# Designing a minibinder against UPF0102 protein EYC71_09115

The target is UPF0102 protein EYC71_09115, from Gammaproteobacteria.

Target sequence: MQVMRSSGSLFENIALAHVKAQGLSLLERNFNCRFGEIDLILREGNVVVFLEVRYRKSQAFGGAMQSIGSHKRERLLKAASLFLQSRPEFARNACRFDVMAIAGSAQQPDINWQRNAFEAC

Starting binder: QSEAEKLIKAIERAVKEPVSDPNFVVRLLIILALAAEELFDDDEEKEEAEKLINALFEMVDNGDPKEEVKEEFDKLIKLFEKAAKEQ

Nothing here was measured: every structure and effect comes from a computer prediction.

## The binder's helices and the target surface

What does E3T/L7K/L29N/A35L do to the starting binder?

It is predicted to bind far worse, so the start remains the baseline. Binder E3 only grazes target Q107, L7 and A35 graze target A106, and L29 has no lasting partner. The mutant has no reliable placement on the target. Putting polar groups in place of two leucines may unsettle the binder's own fold, though no single swap can be blamed.

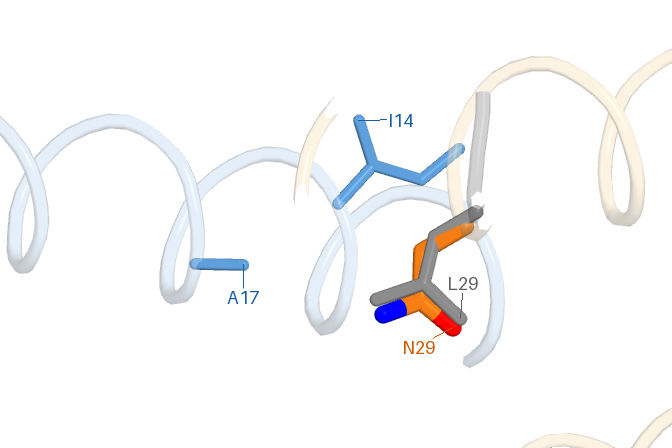
L29N near target I14 and A17, with the old side chain gray, the new one orange and target residues blue. Dashes in these pictures mark polar contacts in a single prediction; only those that persist from model to model count as bonds in the text.

How does L7N/L29V/I31S/F57Y fare?

It is predicted to diminish binding sharply and is set aside. In the baseline, I31 in the binder's second helix rests on target A106, and F57 in its third rests on target N13. The mutant cannot be positioned with confidence. Serine offers less nonpolar surface and tyrosine adds a hydroxyl, but their effects cannot be separated from the other swaps.

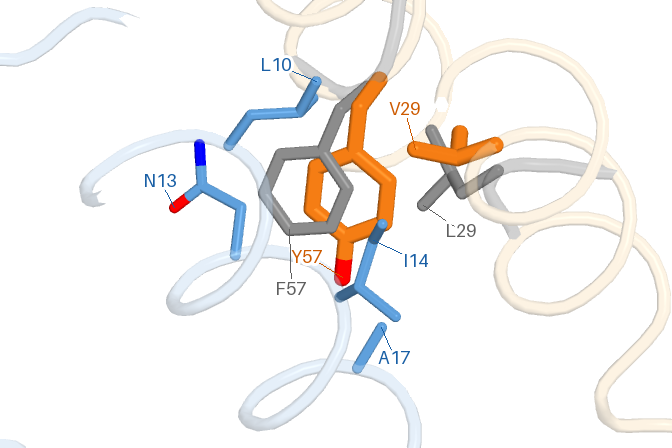
F57Y and L29V laid onto the baseline pose, near target L10, N13, I14 and A17.

What about V26I/A35G/E38R, all in the second helix?

This mutant is computed to be unfavorable and is dropped. Binder V26 originally sits against target A17, while E38 touches target S105 and hydrogen-bonds to the A106 backbone. No trustworthy complex emerges afterward. Arginine cannot accept a hydrogen bond as glutamate does, and glycine tends to weaken helices, so either could contribute.

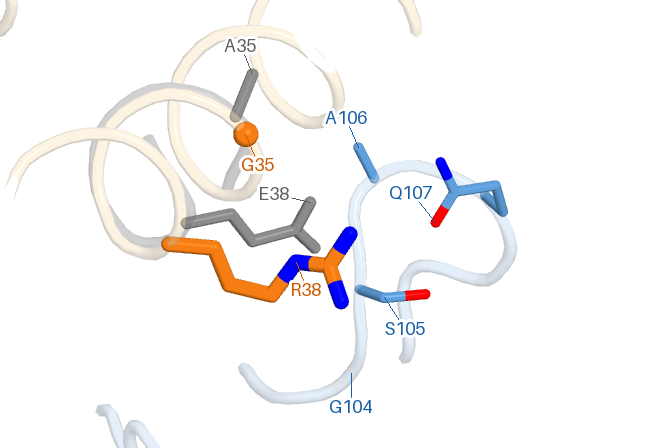
E38R and A35G beside target G104, S105, A106 and Q107.

What follows from L34K/E38K/E47R/E50S?

Binding is predicted to be much worse, and the baseline stands. Binder L34 lies against target S105, A106 and P109. E50 hydrogen-bonds to target S6 and S7 and touches L10, while E47 just brushes target M4. The mutant's position is uncertain. It puts a charge at a packing site and removes three acidic groups, which may together spoil the fit.

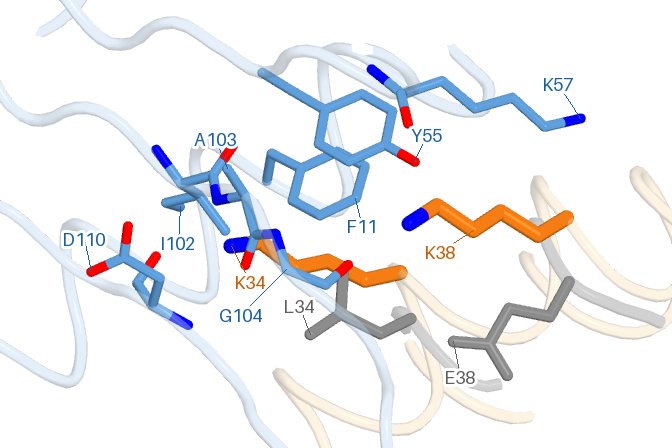
L34K and E38K laid onto the baseline pose, near target F11, Y55, K57 and I102 to G104.

## The patch between target I14 and P109

What happens with L34F alone?

It is predicted to boost binding and becomes the baseline. The binder's phenylalanine keeps leucine's contacts with target S105, A106 and P109 and also reaches I14, I102, A103 and G104. The broad ring probably fills the space between the target's helix and strand more completely. The gain comes even though binder E37 leaves target Y55 and E50 loses its hydrogen bond to target S7.

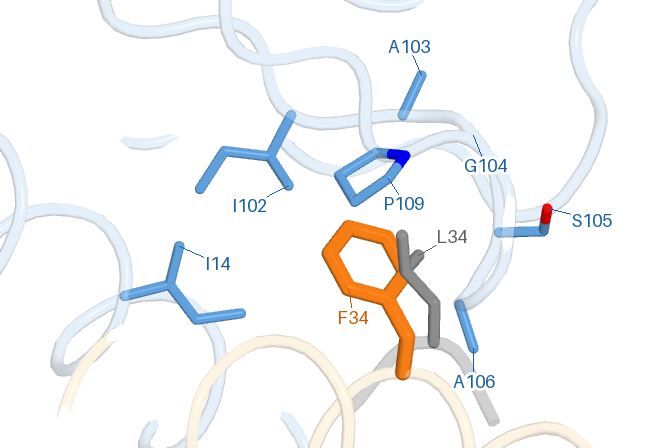
L34F among target I14, I102, A103, G104, S105, A106 and P109.

And F34V at the same site?

Valine is predicted to be very damaging, so F34 stays. The ring's wide set of contacts gives way to a complex that cannot be modelled reliably. Valine is nonpolar too, but shorter even than the original leucine, which suggests that reach matters here.

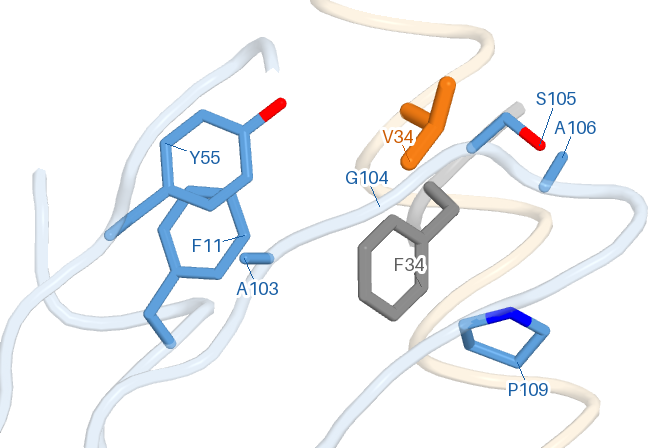
F34V facing target F11, Y55, A103 to A106 and P109.

How does I30W, one helical turn away, compare?

It is predicted to bind far worse and is discarded. Binder I30 nestles against target I14, whereas the tryptophan mutant finds no dependable placement. The likely reason is that this spot has room for an aliphatic side chain but not a rigid double ring.

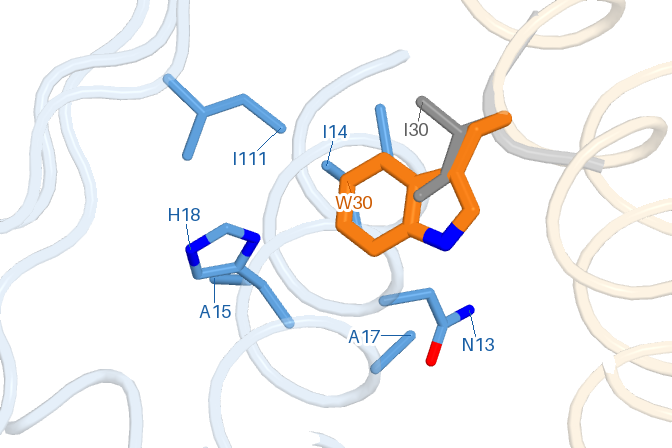
I30W laid onto the baseline pose, near target N13, I14, A17, H18 and I111.

## The target loop at A106 and Q107

What does E3L do in the binder's first helix?

The swap is predicted to be advantageous and joins the baseline. Glutamate only skims target Q107, while leucine settles against both A106 and Q107. A nonpolar side chain probably covers this loop without the cost of partly burying a charge.

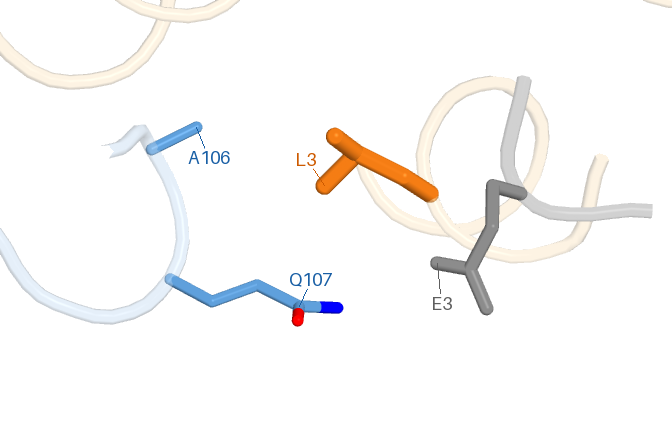
E3L beside target A106 and Q107.

## The target helix and its surroundings

What is the effect of D61I, in the binder's third helix?

It is computed to be strongly unfavorable and is not kept. Binder D61 forms a salt bridge with target K20. Isoleucine instead leans on target L16 and K20, with a backbone hydrogen bond to K20. Binder E58 gains a salt bridge to target R29, and N54 stops packing against target S9. In this setting, the new contacts apparently fail to repay the lost charge pair.

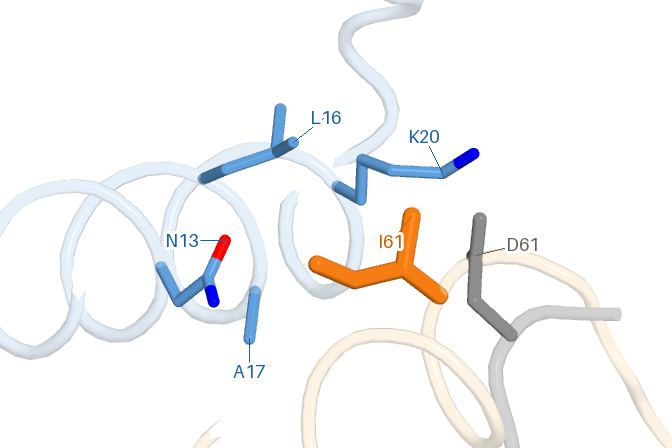
D61I near target N13, L16, A17 and K20.

Where does I31Y/F34M/E37Q/N54Y lead?

It leads to much weaker predicted binding, leaving the baseline unchanged. Beforehand, binder I31 covers target A106 and P109, E37 touches target F11, and N54 hydrogen-bonds to target S9, N13 and the S6 backbone. The mutant yields no credible arrangement. Losing the F34 ring and crowding N54's polar site are both plausible causes.

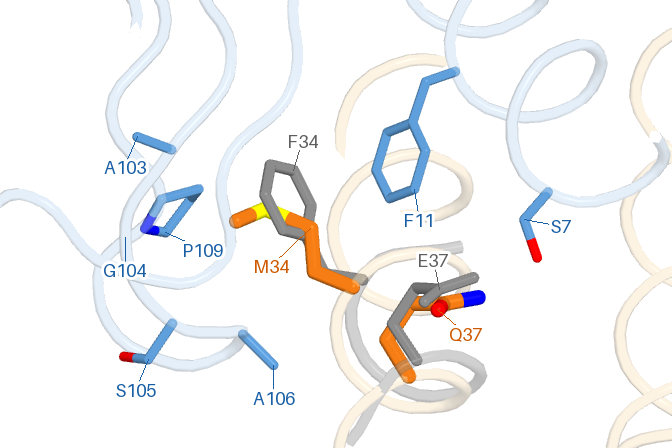
F34M and E37Q near target S7, F11, A103 to A106 and P109.

What comes of F57L by itself?

It is predicted to bind worse and is dropped. The binder's phenylalanine spans target N13 and A17, while leucine touches N13 and I14. Elsewhere, binder V26 gains target A17, I30 gains I111 and A33 gains F11, while N54 slips off target S9. These shifts do not clearly explain the decline.

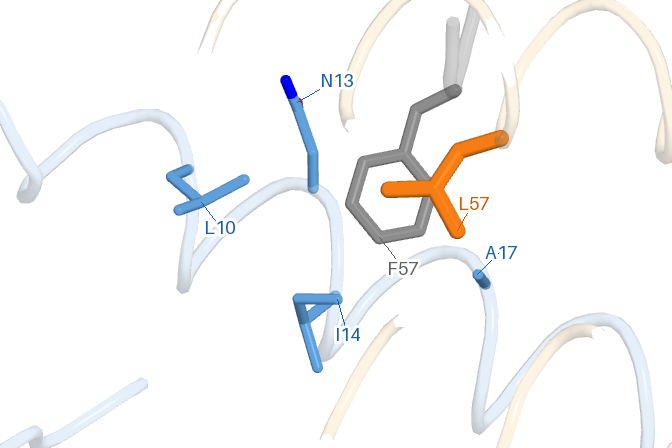
F57L against target L10, N13, I14 and A17.

Does N23G, in the binder's second helix, matter?

It is predicted to be tolerated, with essentially no change, so N23 stays. Neither side chain holds a steady contact with the target in this comparison, which probably leaves little to lose or gain.

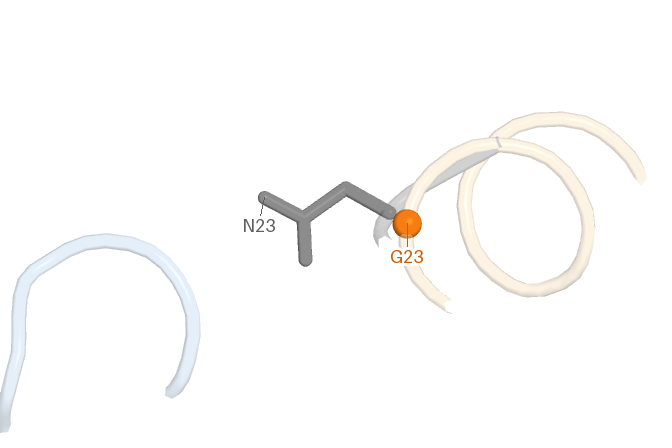
N23G, with no target residue close enough to be drawn.

What happens when I30L/F57L/D61I are made together?

The mutant is predicted to bind better and becomes the baseline. Binder L30 keeps target I14, gives up A17 and reaches P109 and I111. L57 again trades target A17 for I14. I61 replaces the salt bridge with packing on target L16 and A17 and a backbone hydrogen bond to K20. Binder V26 also meets target A17 and H18, and N23 hydrogen-bonds to target Q22. Meanwhile, binder A33 loses target L10 and I14, and F34 loses I102.

F57L and D61I are each predicted to hurt alone, so their value depends on context. Perhaps I61 and V26 take over A17 as the other residues vacate it. I30L is never tried alone, so the credit belongs to the combination.

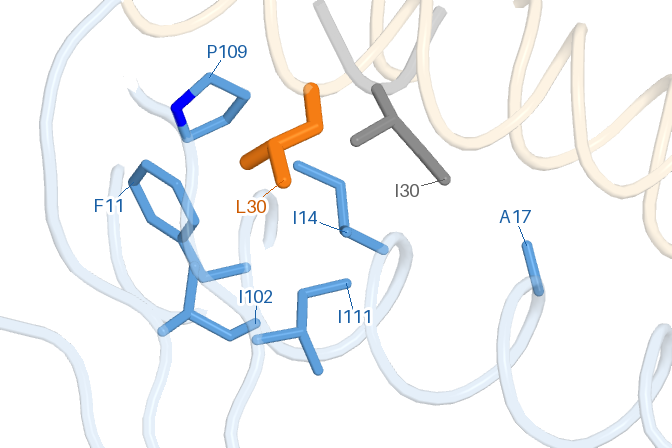
I30L among target F11, I14, A17, I102, P109 and I111.

How does L3Y/E38K/L57I turn out?

It is predicted to diminish binding and is not adopted. Binder L3 by now only brushes target A106 and Q107; tyrosine rests on Q107. I57 touches target N13 and I14 just as leucine does. K38, however, loses glutamate's hydrogen bond to the target A106 backbone. Binder E58 and I61 also lose their bonds to target N13 and K20. These polar losses may outweigh new packing by binder L29 and A33.

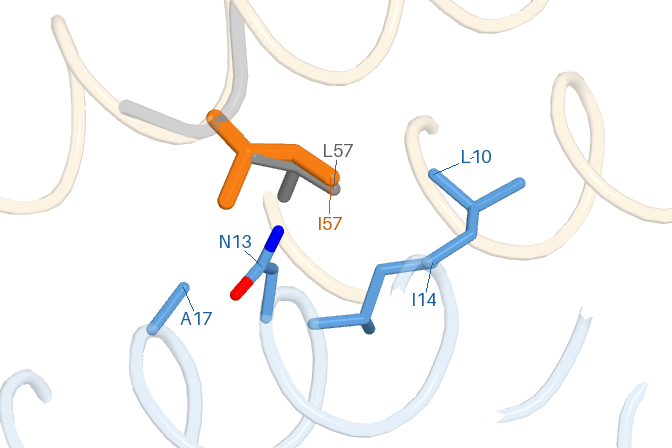
L57I near target L10, N13, I14 and A17.

## Around target N13 and R29

What does shortening the side chain with E58D do?

It is computed to be about neutral, and E58 stays. The binder's glutamate hydrogen-bonds to target N13 and forms a salt bridge with R29, while aspartate holds neither. Binder A33 picks up target L10 and F11, which might compensate.

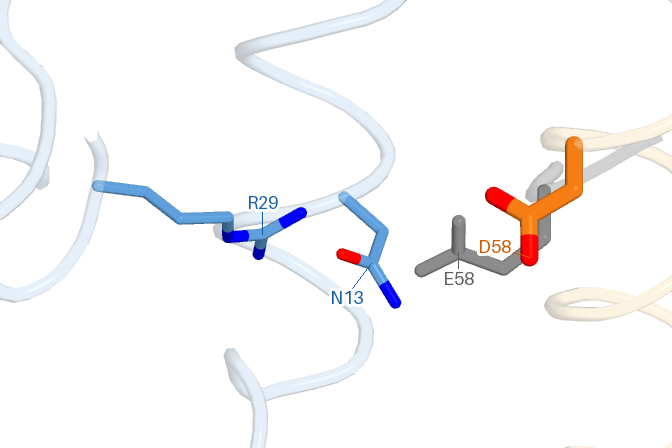
E58D beside target N13 and R29.

And reversing the charge with E58K?

Predicted binding again hardly changes, and the baseline is retained. Lysine merely grazes target N13 and loses the pairing with R29. Together, the two mutants suggest that this salt bridge adds little, perhaps because water competes for it.

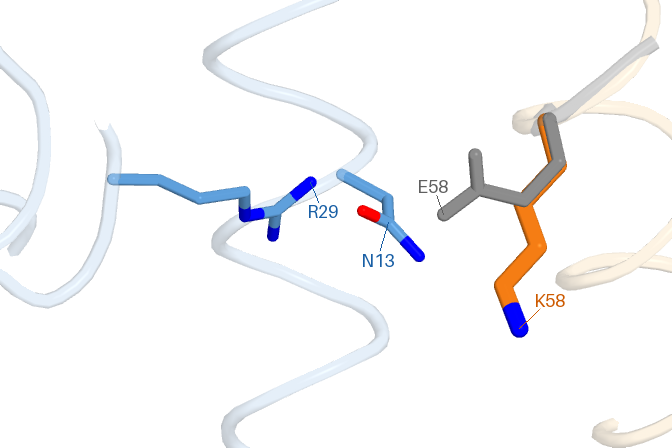
E58K beside target N13 and R29.

## Near target L10 and away from the interface

What does E50L/L56I/G63D/K85A bring?

It is predicted to boost binding and is carried forward as the baseline. Binder E50 rests on target L10, yet L50 scarcely reaches it. Positions 56, 63 and 85 have no steady target contact before or after. Binder E38 moves its hydrogen bond from the target A106 backbone to Q107, I53 leaves target L10, and E58 loses its salt bridge. The contacts do not account for the gain, and no swap is isolated.

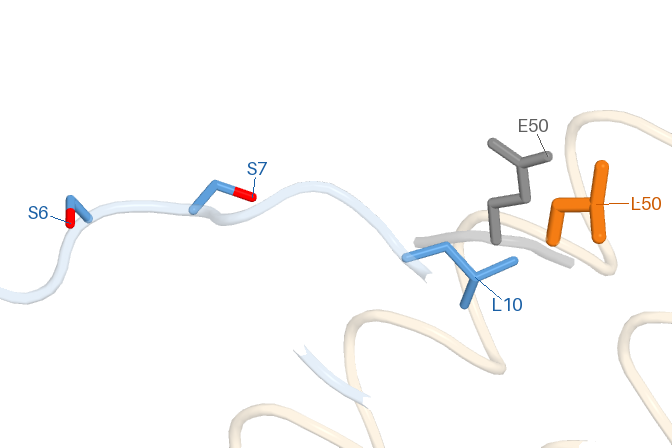
E50L near target S6, S7 and L10.

What about P18G, in a binder loop?

It is predicted to be tolerated without benefit, so P18 remains. Neither residue steadily touches the target, and the added flexibility appears to matter little.

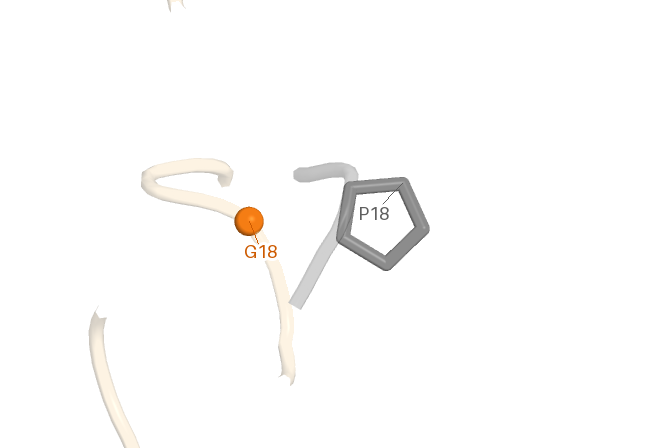
P18G, with no target residue near enough to be drawn.

## What the target wants from a binder

The best design overall carries E3L/I30L/L34F/E50L/L56I/F57L/D61I/G63D/K85A. It is predicted to bind far better than the start, with a confidently modelled interface.

Final binder: QSLAEKLIKAIERAVKEPVSDPNFVVRLLLILAFAAEELFDDDEEKEEALKLINAILEMVINDDPKEEVKEEFDKLIKLFEKAAAEQ

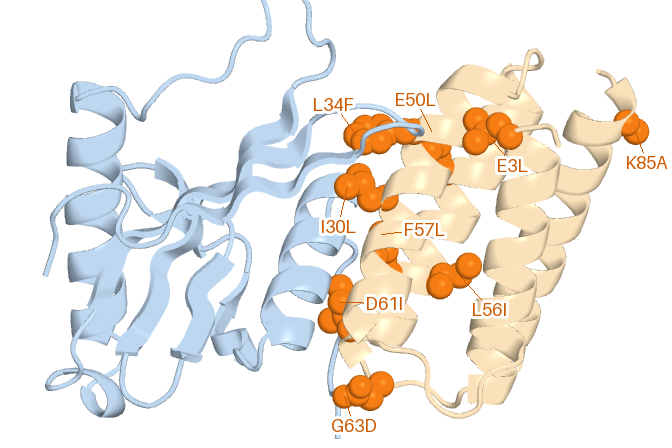
The whole final complex, with the target pale blue, the binder pale orange and side chains that differ from the start as orange spheres.

The predictions favor a nonpolar core on the binder's second helix. Position 34 does best with phenylalanine, which finally lies against target F11, Y55, A103 to A106 and P109. Position 30 suits a medium aliphatic residue, with leucine touching target F11, I14, I102, P109 and I111. Binder I31 covers target A106 and P109, and V26 covers A17 and H18. Leucine is favored over glutamate at binder position 3, although its contacts later fade.

Along the target helix from N13 to K20, binder L57 and I61 are favored as a set with L30. Polar binder residues line the edges: N54 and E58 hydrogen-bond to target N13 and the G8 backbone, E38 to Q107, N23 to Q22, and R27 to the P109 backbone. Of these, positions 23 and 58 tolerate the swaps tried.

The predictions argue against valine at binder position 34, tryptophan at 30, and introducing L57 or I61 alone. A positive charge at 38 also looks risky, though it appears only alongside other swaps.